Q: The target is a BspA family leucine-rich repeat surface protein from Prevotellaceae.

Target sequence: CSALTKLDVTNFDTRNVTNIGYMFYCCSALTKLDLTNFDTRNVTDMSGMFVGCSALTMLDVTNFDTRNVTDMKLMFYGCSSLTELDLRSFDTSNVIYMDLMFVNCSSLTELDLTNFDTKNVTGMYGMFINCSSLTELDLTSFDTRNVSKMDEMFRNCSSLTELDLTSFDTRNVTEIDDMFSGCSSLTTLHCNDERIRQAYKMSGR

Starting minibinder: MKEKLEQLKQKVLALIVYAFDHDYKDSSWYKRLVRLQDEVEDSINNVDGDDDITDDDFDYLVDKLKEILDE

Predicted starting complex, target first:
């Protein structure tokens, strides 16, 4: 798919499809993708759907029905030319895996996740690695009680100056290394959890 | 040089995807693959900028991948 600059999917009937993981994997020459005819109501797996779509400057997924999705790991990994991404229509209440979801989304200056319900999420490993243009990130809606992997979650978020993690709880976390490695502008952390506070103190940012 | 780095990027990404498909996501080699991918991406960005990426720089990245795979 790497040579295609245009892909017409308007004839795809997705009504009975449950797994669209990696569907546009490494479509690195695509600058536009029209998904308005996708019916995702029965989809449970969206993992890696847009991995390596590095030339997309716009991606409209606002018509996606995500209520049955359990797997969103790597979904936007390497979408490095996106300057905006509207996920306000996503229902994440059944999502279990968000590992590496936004790695190298390095041109995003904002990302609104205030509608995300993370109560069932267990994996947040590297979720925001190299989101280097984000200046703010509101995670006050996140529920981390079931999370086991938080390592590298904010690695190289080099433009964040402040982060409010007062909603974070590490009671089930087994991996927490390098949460803030490379967060060179992060001077203010709001957090009650002692393990996260220690990771911040020890990070050498 | 850019084509060689792009090919390496695709190989490392395919290994990352493989690790998730086979439940190796907790292994140390998987996390080293993710970090190697960051280095490859940085090198591609440097080629797009004013910086030169040498054959020695490329060989270093290939050697790191080989080390990971020998585990």
């Amino acid at each position: 798919c790497s040579a295609l600059t245009k892909l017409d999917v308007t004839n795809f009937d997705t009504r009975n499809v449950t797994n669209i993981g990696y569907m546009f994997y490494c479509c690195s020459a695509l600058t536009k993708l029209d998904l308005t005819n996708f019916d995702t109501r029965n989809v449970t797996d969206m993992s890696g759907m847009f991995v390596g779509c590095s030339a997309l400057t716009m991606l409209d997924v606002t018509n996606f029905d995500t209520r049955n999705v359990t797997d969103m790991k790597l979904m936007f990994y390497g979408c490095s030319s996106l300057t905006e991404l509207d996920l306000r229509s996503f229902d994440t209440s059944n999502v279990i895996y968000m590992d590496l979801m936004f790695v190298n989304c390095s041109s995003l200056t904002e990302l609104d996740l205030t509608n995300f319900d993370t109560k069932n999420v267990t994996g947040m490993y590297g979720m925001f690695i190299n989101c280097s243009s984000l200046t703010e990130l509101d995670l006050t809606s996140f529920d981390t009680r079931n999370v086991s992997k938080m390592d590298e979650m904010f690695r190289n978020c080099s433009s964040l100056t402040e982060l409010d993690l007062t909603s974070f709880d590490t009671r089930n976390v087994t991996e927490i290394d390098d949460m803030f490695s490379g967060c060179s502008s992060l001077t203010t952390l709001h957090c009650n959890d002692e393990r996260i506070r220690q990771a911040y103190k020890m990070s050498g940012r | 040089m850019k084509e060689k780095l792009e090919q390496l990027k695709q190989k490392v990404l395919a290994l990352i995807v493989y690790a998730f498909d086979h439940d190796y996501k907790d292994s140390s080699w998987y996390k080293r693959l993710v970090r190697l991918q960051d280095e490859v991406e940085d090198s591609i960005n440097n080629v797009d900028g004013d910086d030169d990426i040498t054959d020695d720089d490329f060989d270093y990245l290939v050697d790191k991948l080989k080390e990971i795979l020998d585990e």

A: Every structure and binding outcome here comes from computational prediction rather than measurement.

Q: What is the verdict on K9->L, Q10->H, A14->L and Y30->F together in the binder?

A: Detrimental, by prediction, so the starting design stays. In its first helix, Q10 rests against the target's C26, A14 grazes the target's Y25, and K9 has no steady partner. Y30, in the second helix, lies against the target's Y125. All four replacements make the surface less polar or bulkier, but the variant cannot be placed reliably on the target, and no single one can be blamed.

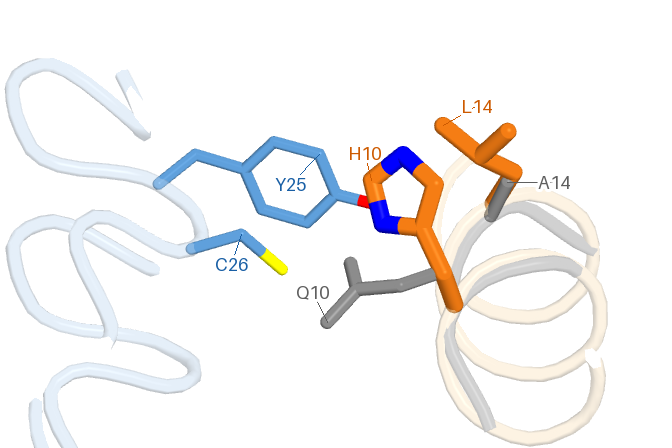
Q10->H and A14->L are laid onto the earlier design's pose near target Y25 and C26, with old side chains gray, new ones orange and target residues blue. Dashes in these pictures mark polar contacts in a single prediction; only those that persist from model to model count as bonds in the text.

Q: How would K25->Y and K31->M change the interaction with the target?

A: They are predicted to weaken it, and neither is kept. Binder K25 sits in a loop with no lasting target contact. K31, in the second helix, lies against the target's Y125 and forms salt bridges with its D151 and E175. Methionine keeps a long side chain but drops the charge, which plausibly matters beside those acids. That is an inference, since the variant has no dependable pose and both positions change at once.

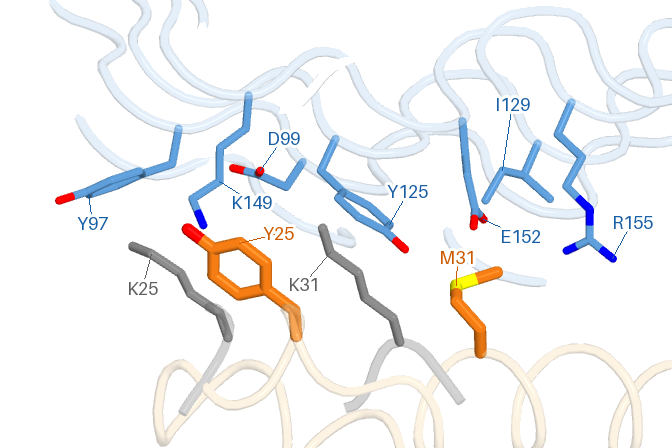
K31->M and K25->Y are shown with target residues including Y125, K149 and E152.

Q: Imagine a version that differs only by F20->H, D26->A, V34->L and R35->A. How would its affinity compare?

A: Its expected affinity is lower than that of the starting design, which stays. There, binder F20 in the first helix covers the target's K73, L74, D99 and L100, and loop residue D26 brushes its K149. In the second helix, V34 meets the target's L100 and Y125, while R35 pairs with its E152 and D178, despite the like charge of target R155 nearby. Histidine is more polar than phenylalanine and alanine cannot form salt bridges, so either could hurt, but the variant's placement is too uncertain to tell.

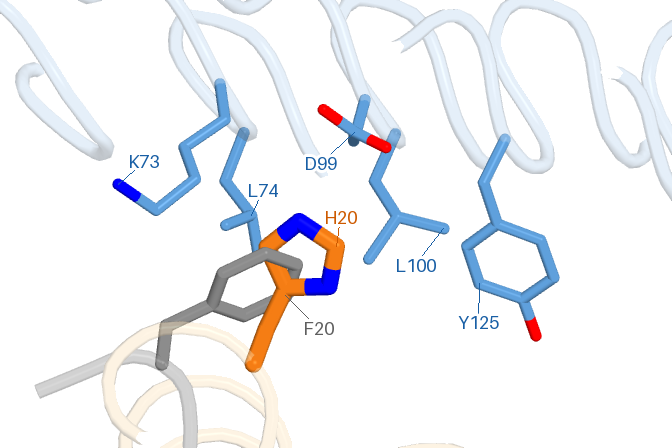
F20->H is shown with target K73, L74, D99, L100 and Y125.

Q: What is the verdict on L13->K, K31->P, D38->S and E41->I?

A: Detrimental in the prediction, so all four are dropped. Binder L13, in the first helix, nestles among the target's Y25, V51 and Y77, an awkward setting for a charge. In the second helix, D38 hydrogen-bonds to the target's N130 and pairs with its R155, while E41 only skims its N104. Serine gives up the charge at 38, and proline removes it at 31 while probably straining the helix. No trustworthy pose emerges to separate these explanations.

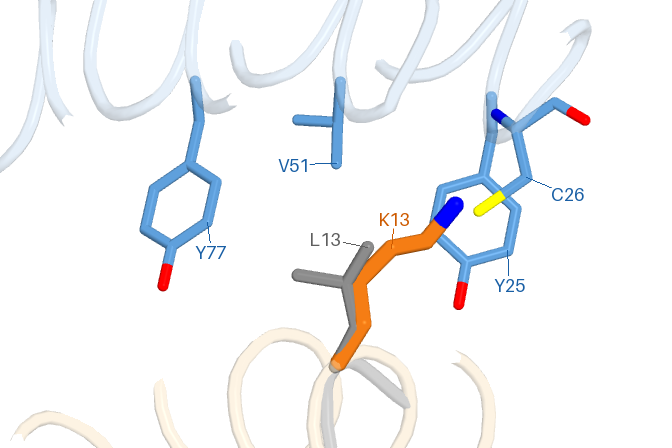
L13->K is laid onto the earlier design's pose among target Y25, C26, V51 and Y77.

Q: How would K31->Q and Q37->L change the interaction?

A: They would be expected to weaken it, and the starting design remains the best design so far. Both lie in the binder's second helix, where Q37 only just reaches the target's Y77. The variant's own contacts cannot be read with confidence. Glutamine is polar but cannot replace lysine's salt bridges to the target's D151 and E175. This again suggests that the charge at 31 matters, although Q37->L may share the blame.

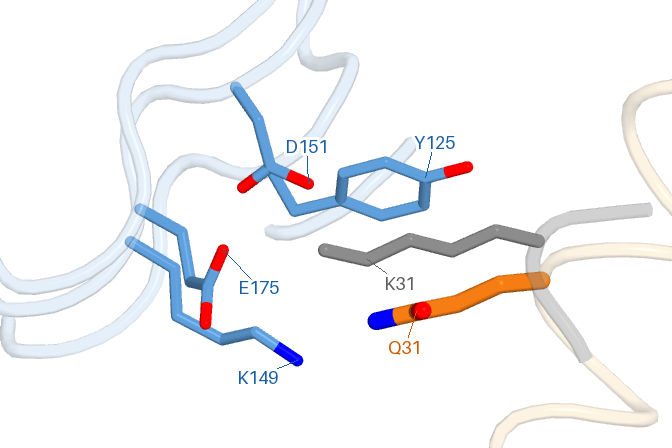
K31->Q is shown with target Y125, K149, D151 and E175.

Q: Suppose the only differences are A14->M and D26->E. How would affinity compare?

A: Predicted affinity is roughly unchanged, and the replacements are not carried forward. Binder position 14 goes from grazing the target's Y25 to a backbone hydrogen bond with it, and binder V17 also settles against that tyrosine. In the loop, E26 loses the faint contact that D26 has with the target's K149. A backbone bond needs no particular side chain, so methionine's extra length seems to add little.

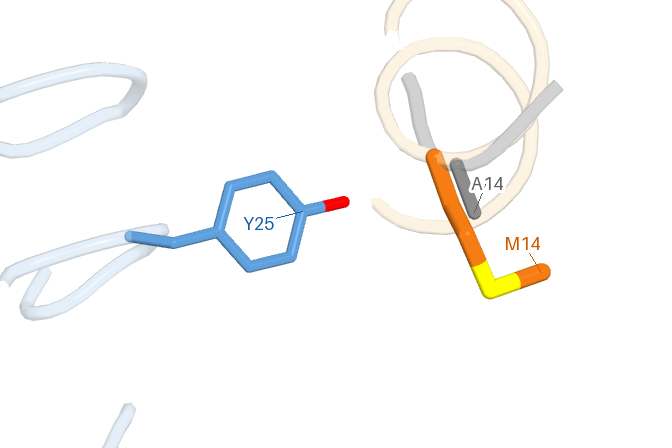
A14->M is shown beside target Y25.

Q: And the verdict on D21->T with S27->H?

A: Beneficial, as modelled, making this the best design so far. In the binder's second helix, S27 has no steady partner, whereas H27 reaches the target's Y125, K149, D151 and E175 and hydrogen-bonds to D151. A ring that can both pack and donate a hydrogen bond seems well suited to this aromatic, charged patch. In the first helix, T21 sits more closely against the target's Y22 than D21 does, so either replacement may contribute.

Elsewhere, binder V17 gains the target's Y25, while binder Q10, F20 and Y30 ease away from the target's C26, D99 and Y125, respectively.

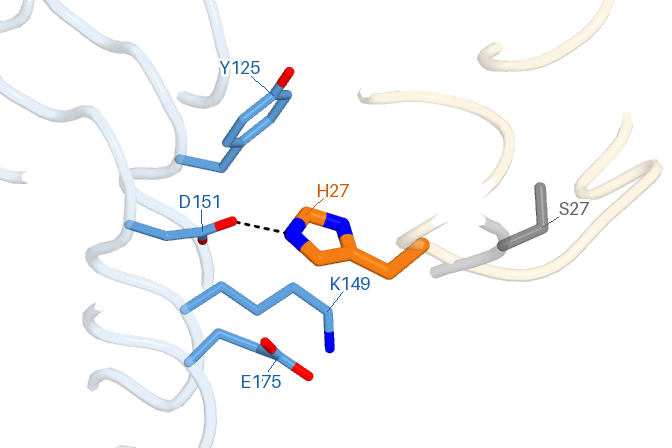
S27->H is shown with target Y125, K149, D151 and E175.

Q: With those in place, how would I16->V and D38->W change the interaction?

A: The prediction is that they weaken it, so neither stays. Binder I16, in the first helix, lightly touches the target's L74 and Y77, and the shorter valine reaches only L74. W38 leans on the target's N130 but gives up aspartate's hydrogen bond to it and the salt bridge to target R155. Losing those polar links is a likely cost, and new packing of binder Q10 and Q37 against the target's C26 and Y77 apparently does not compensate.

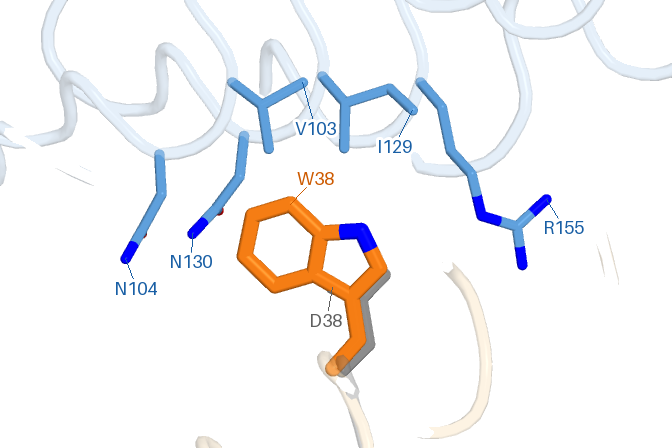
D38->W is shown with target residues including N104, N130 and R155.

Q: Picture the best design so far with F20->L, K31->I, Q37->K and E41->Y. How would its affinity compare?

A: It is predicted to be far lower, and the variant is discarded. Before the change, binder F20 spans the target's K73, L74, L100 and Y125, and K31 lies along its Y125, D151 and E152, with a salt bridge to D151. Binder Q37 and E41 make only glancing contacts. Leucine offers less surface at 20 and isoleucine no charge at 31. Both are plausible causes, but without a credible pose the loss cannot be apportioned.

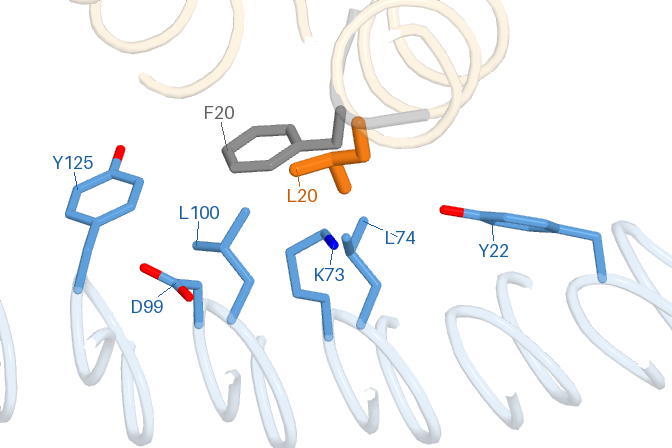
F20->L is laid onto the earlier design's pose near target residues including K73, L74, L100 and Y125.

Q: What is the verdict on V17->L with D38->W?

A: Detrimental, according to the prediction, so both are set aside. Binder V17, in the first helix, touches the target's Y22 and Y25. Leucine keeps these, extends to its V51 and L74, and adds a backbone hydrogen bond to Y22. Binder Q10 and E41 gain hydrogen bonds too. W38, however, merely rests against the target's R155 and N156, without aspartate's polar links. Both variants with this tryptophan fare worse, which points to D38 being valuable, though neither isolates it.

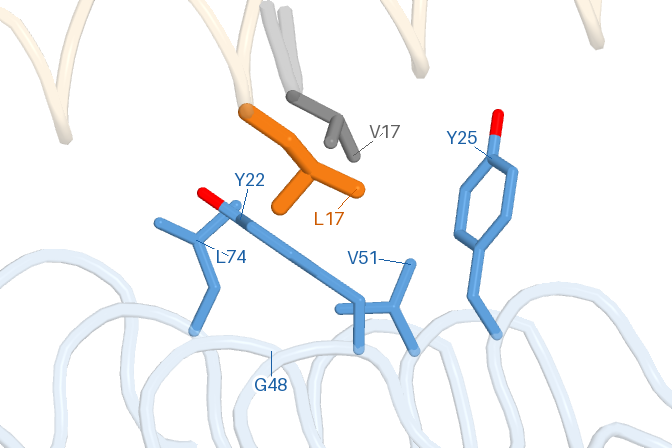
V17->L is shown with target Y22, Y25, G48, V51 and L74.

Q: How would F20->M and Y30->R change the interaction?

A: They are predicted to strengthen it greatly, and this becomes the best design so far. Binder M20 keeps phenylalanine's contacts with the target's K73, L74 and L100, and exchanges its Y125 for D99. Binder Y30 only brushes the target's Y125 by this stage, and R30 has no steady partner. Flexible methionine may fit this mixed surface better than a rigid ring, but such modest contact changes do not explain so large a gain, and neither replacement can take sole credit.

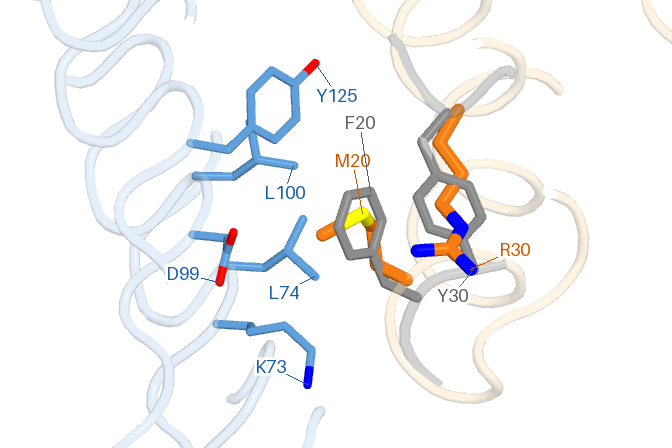
F20->M and Y30->R are shown with target K73, L74, D99, L100 and Y125.

Q: Imagine that design altered only by A14->G and T21->N. How would affinity compare?

A: The computed affinity is comparable, so A14 and T21 stay. Binder position 14 makes a backbone hydrogen bond to the target's Y25 as either alanine or glycine. T21 now just skims the target's Y22 and S47, while N21 sits more firmly against Y22. Binder K31 also gains a salt bridge to the target's E152. These gains may be too small to matter, or may be offset by glycine's tendency to loosen a helix.

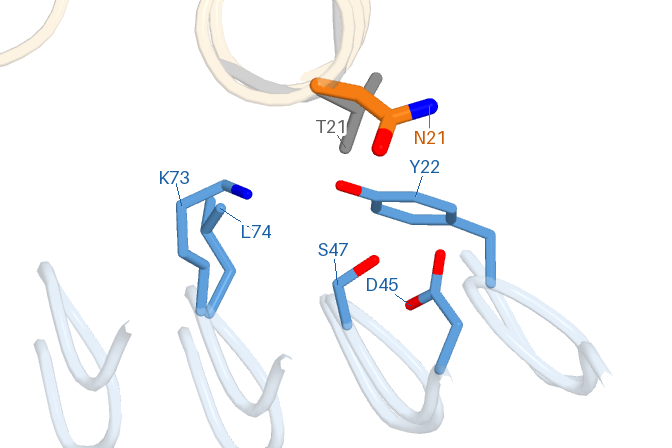
T21->N is shown with target residues including Y22, D45 and S47.

Q: What is the verdict on Q10->V, Q37->D, E41->N and I53->V?

A: Beneficial, by prediction, and all four are carried forward. Binder Q10 only grazes the target's Y25 and C26, whereas V10 fits against C26 and makes a backbone hydrogen bond to Y25. D37 turns a faint contact with the target's Y77 into packing and a hydrogen bond, and a carboxylate is a natural partner for a tyrosine hydroxyl. Binder K31 gains the salt bridge to target E152 as well.

Binder position 41 still only skims the target's N104, and loop position 53 has no steady contact either way. Positions 10 and 37 are therefore the likelier contributors, though neither is tested alone.

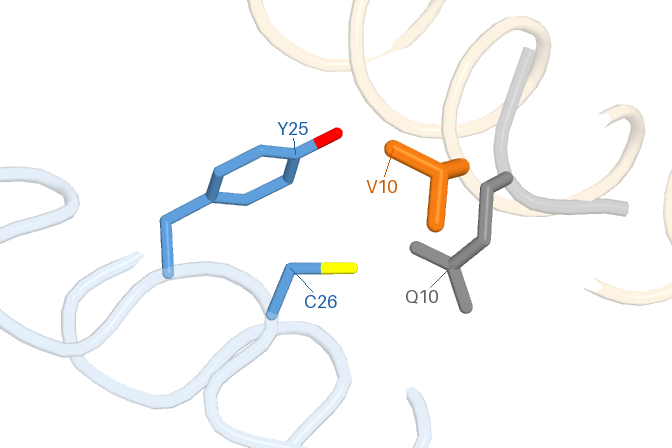
Q10->V is shown with target Y25 and C26.

Q: How would V17->G and D70->G change the interaction from there?

A: They are expected to weaken it, and are not kept. Binder V17 fills space against the target's Y22, Y25 and V51, while glycine retains only a trace of contact with Y22. The salt bridge from binder K31 to target E152 also goes. Position 70, in the binder's third helix, has no steady target contact before or after, so lost hydrophobic packing at 17 is the more likely cause.

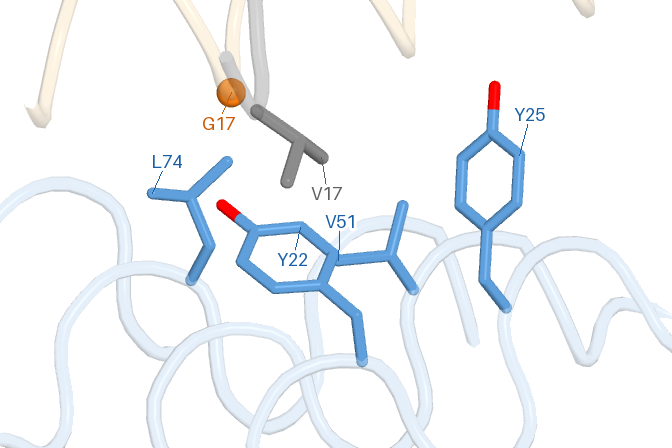
V17->G is shown with target Y22, Y25, V51 and L74.

Q: Suppose the best design so far instead receives L15->A and V17->G. How would its affinity compare?

A: Predicted affinity is again lower, so the design stays as it is. Binder position 15, in the first helix, has no lasting target contact with either side chain. G17 once more gives up valine's packing. Binder V10, L13 and V34 pick up contacts, but H27 loses its packing against the target's D151, and K31 its salt bridge to target E152. The same outcome with a different companion replacement strengthens the inference that position 17 needs a side chain.

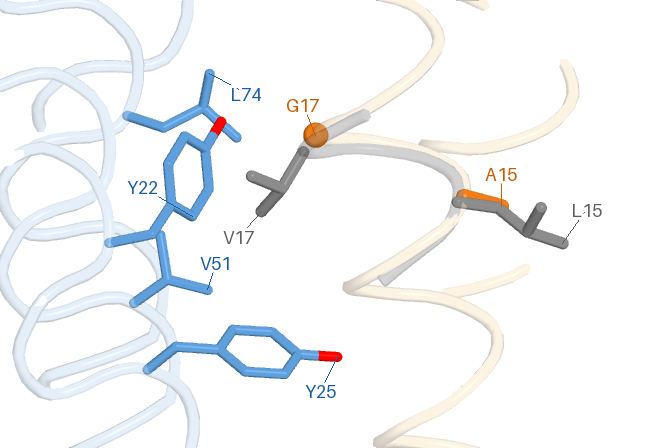
V17->G and L15->A are shown with target Y22, Y25, V51 and L74.

Q: Which design comes out best overall?

A: It is the one carrying Q10->V, F20->M, D21->T, S27->H, Y30->R, Q37->D, E41->N and I53->V. It is predicted to bind far better than the start, and its interface is modelled with confidence.

Final sequence: MKEKLEQLKVKVLALIVYAMTHDYKDHSWRKRLVRLDDEVNDSINNVDGDDDVTDDDFDYLVDKLKEILDE

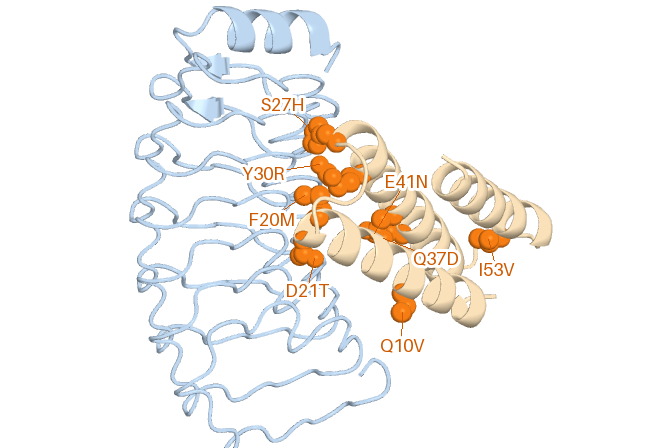
The whole final complex is shown with the target pale blue, the binder pale orange and the side chains that differ from the start as orange spheres.

Q: What does this target want from a binder?

A: The predictions favor a first helix with a hydrophobic face. Binder V10, L13 and V17 cover the target's loop residues Y22, Y25, C26, V51 and Y77, with backbone hydrogen bonds from binder positions 10 and 14 to Y25. A flexible, nonpolar M20 lies over the target's K73, L74, D99 and L100.

On the second helix, they favor matched charges and hydrogen bonds around V34, which meets the target's L100. Binder H27 and K31 engage the target's Y125 and the acids around D151, and R35 pairs with its E152 and D178. Aspartate at 37 suits the target's Y77, and aspartate at 38 its N130 and R155.

They disfavor variants that remove the positive charge at 31, put tryptophan at 38 or strip 17 to glycine. Each of those replacements comes with others, so these cautions rest on recurring patterns rather than isolated tests.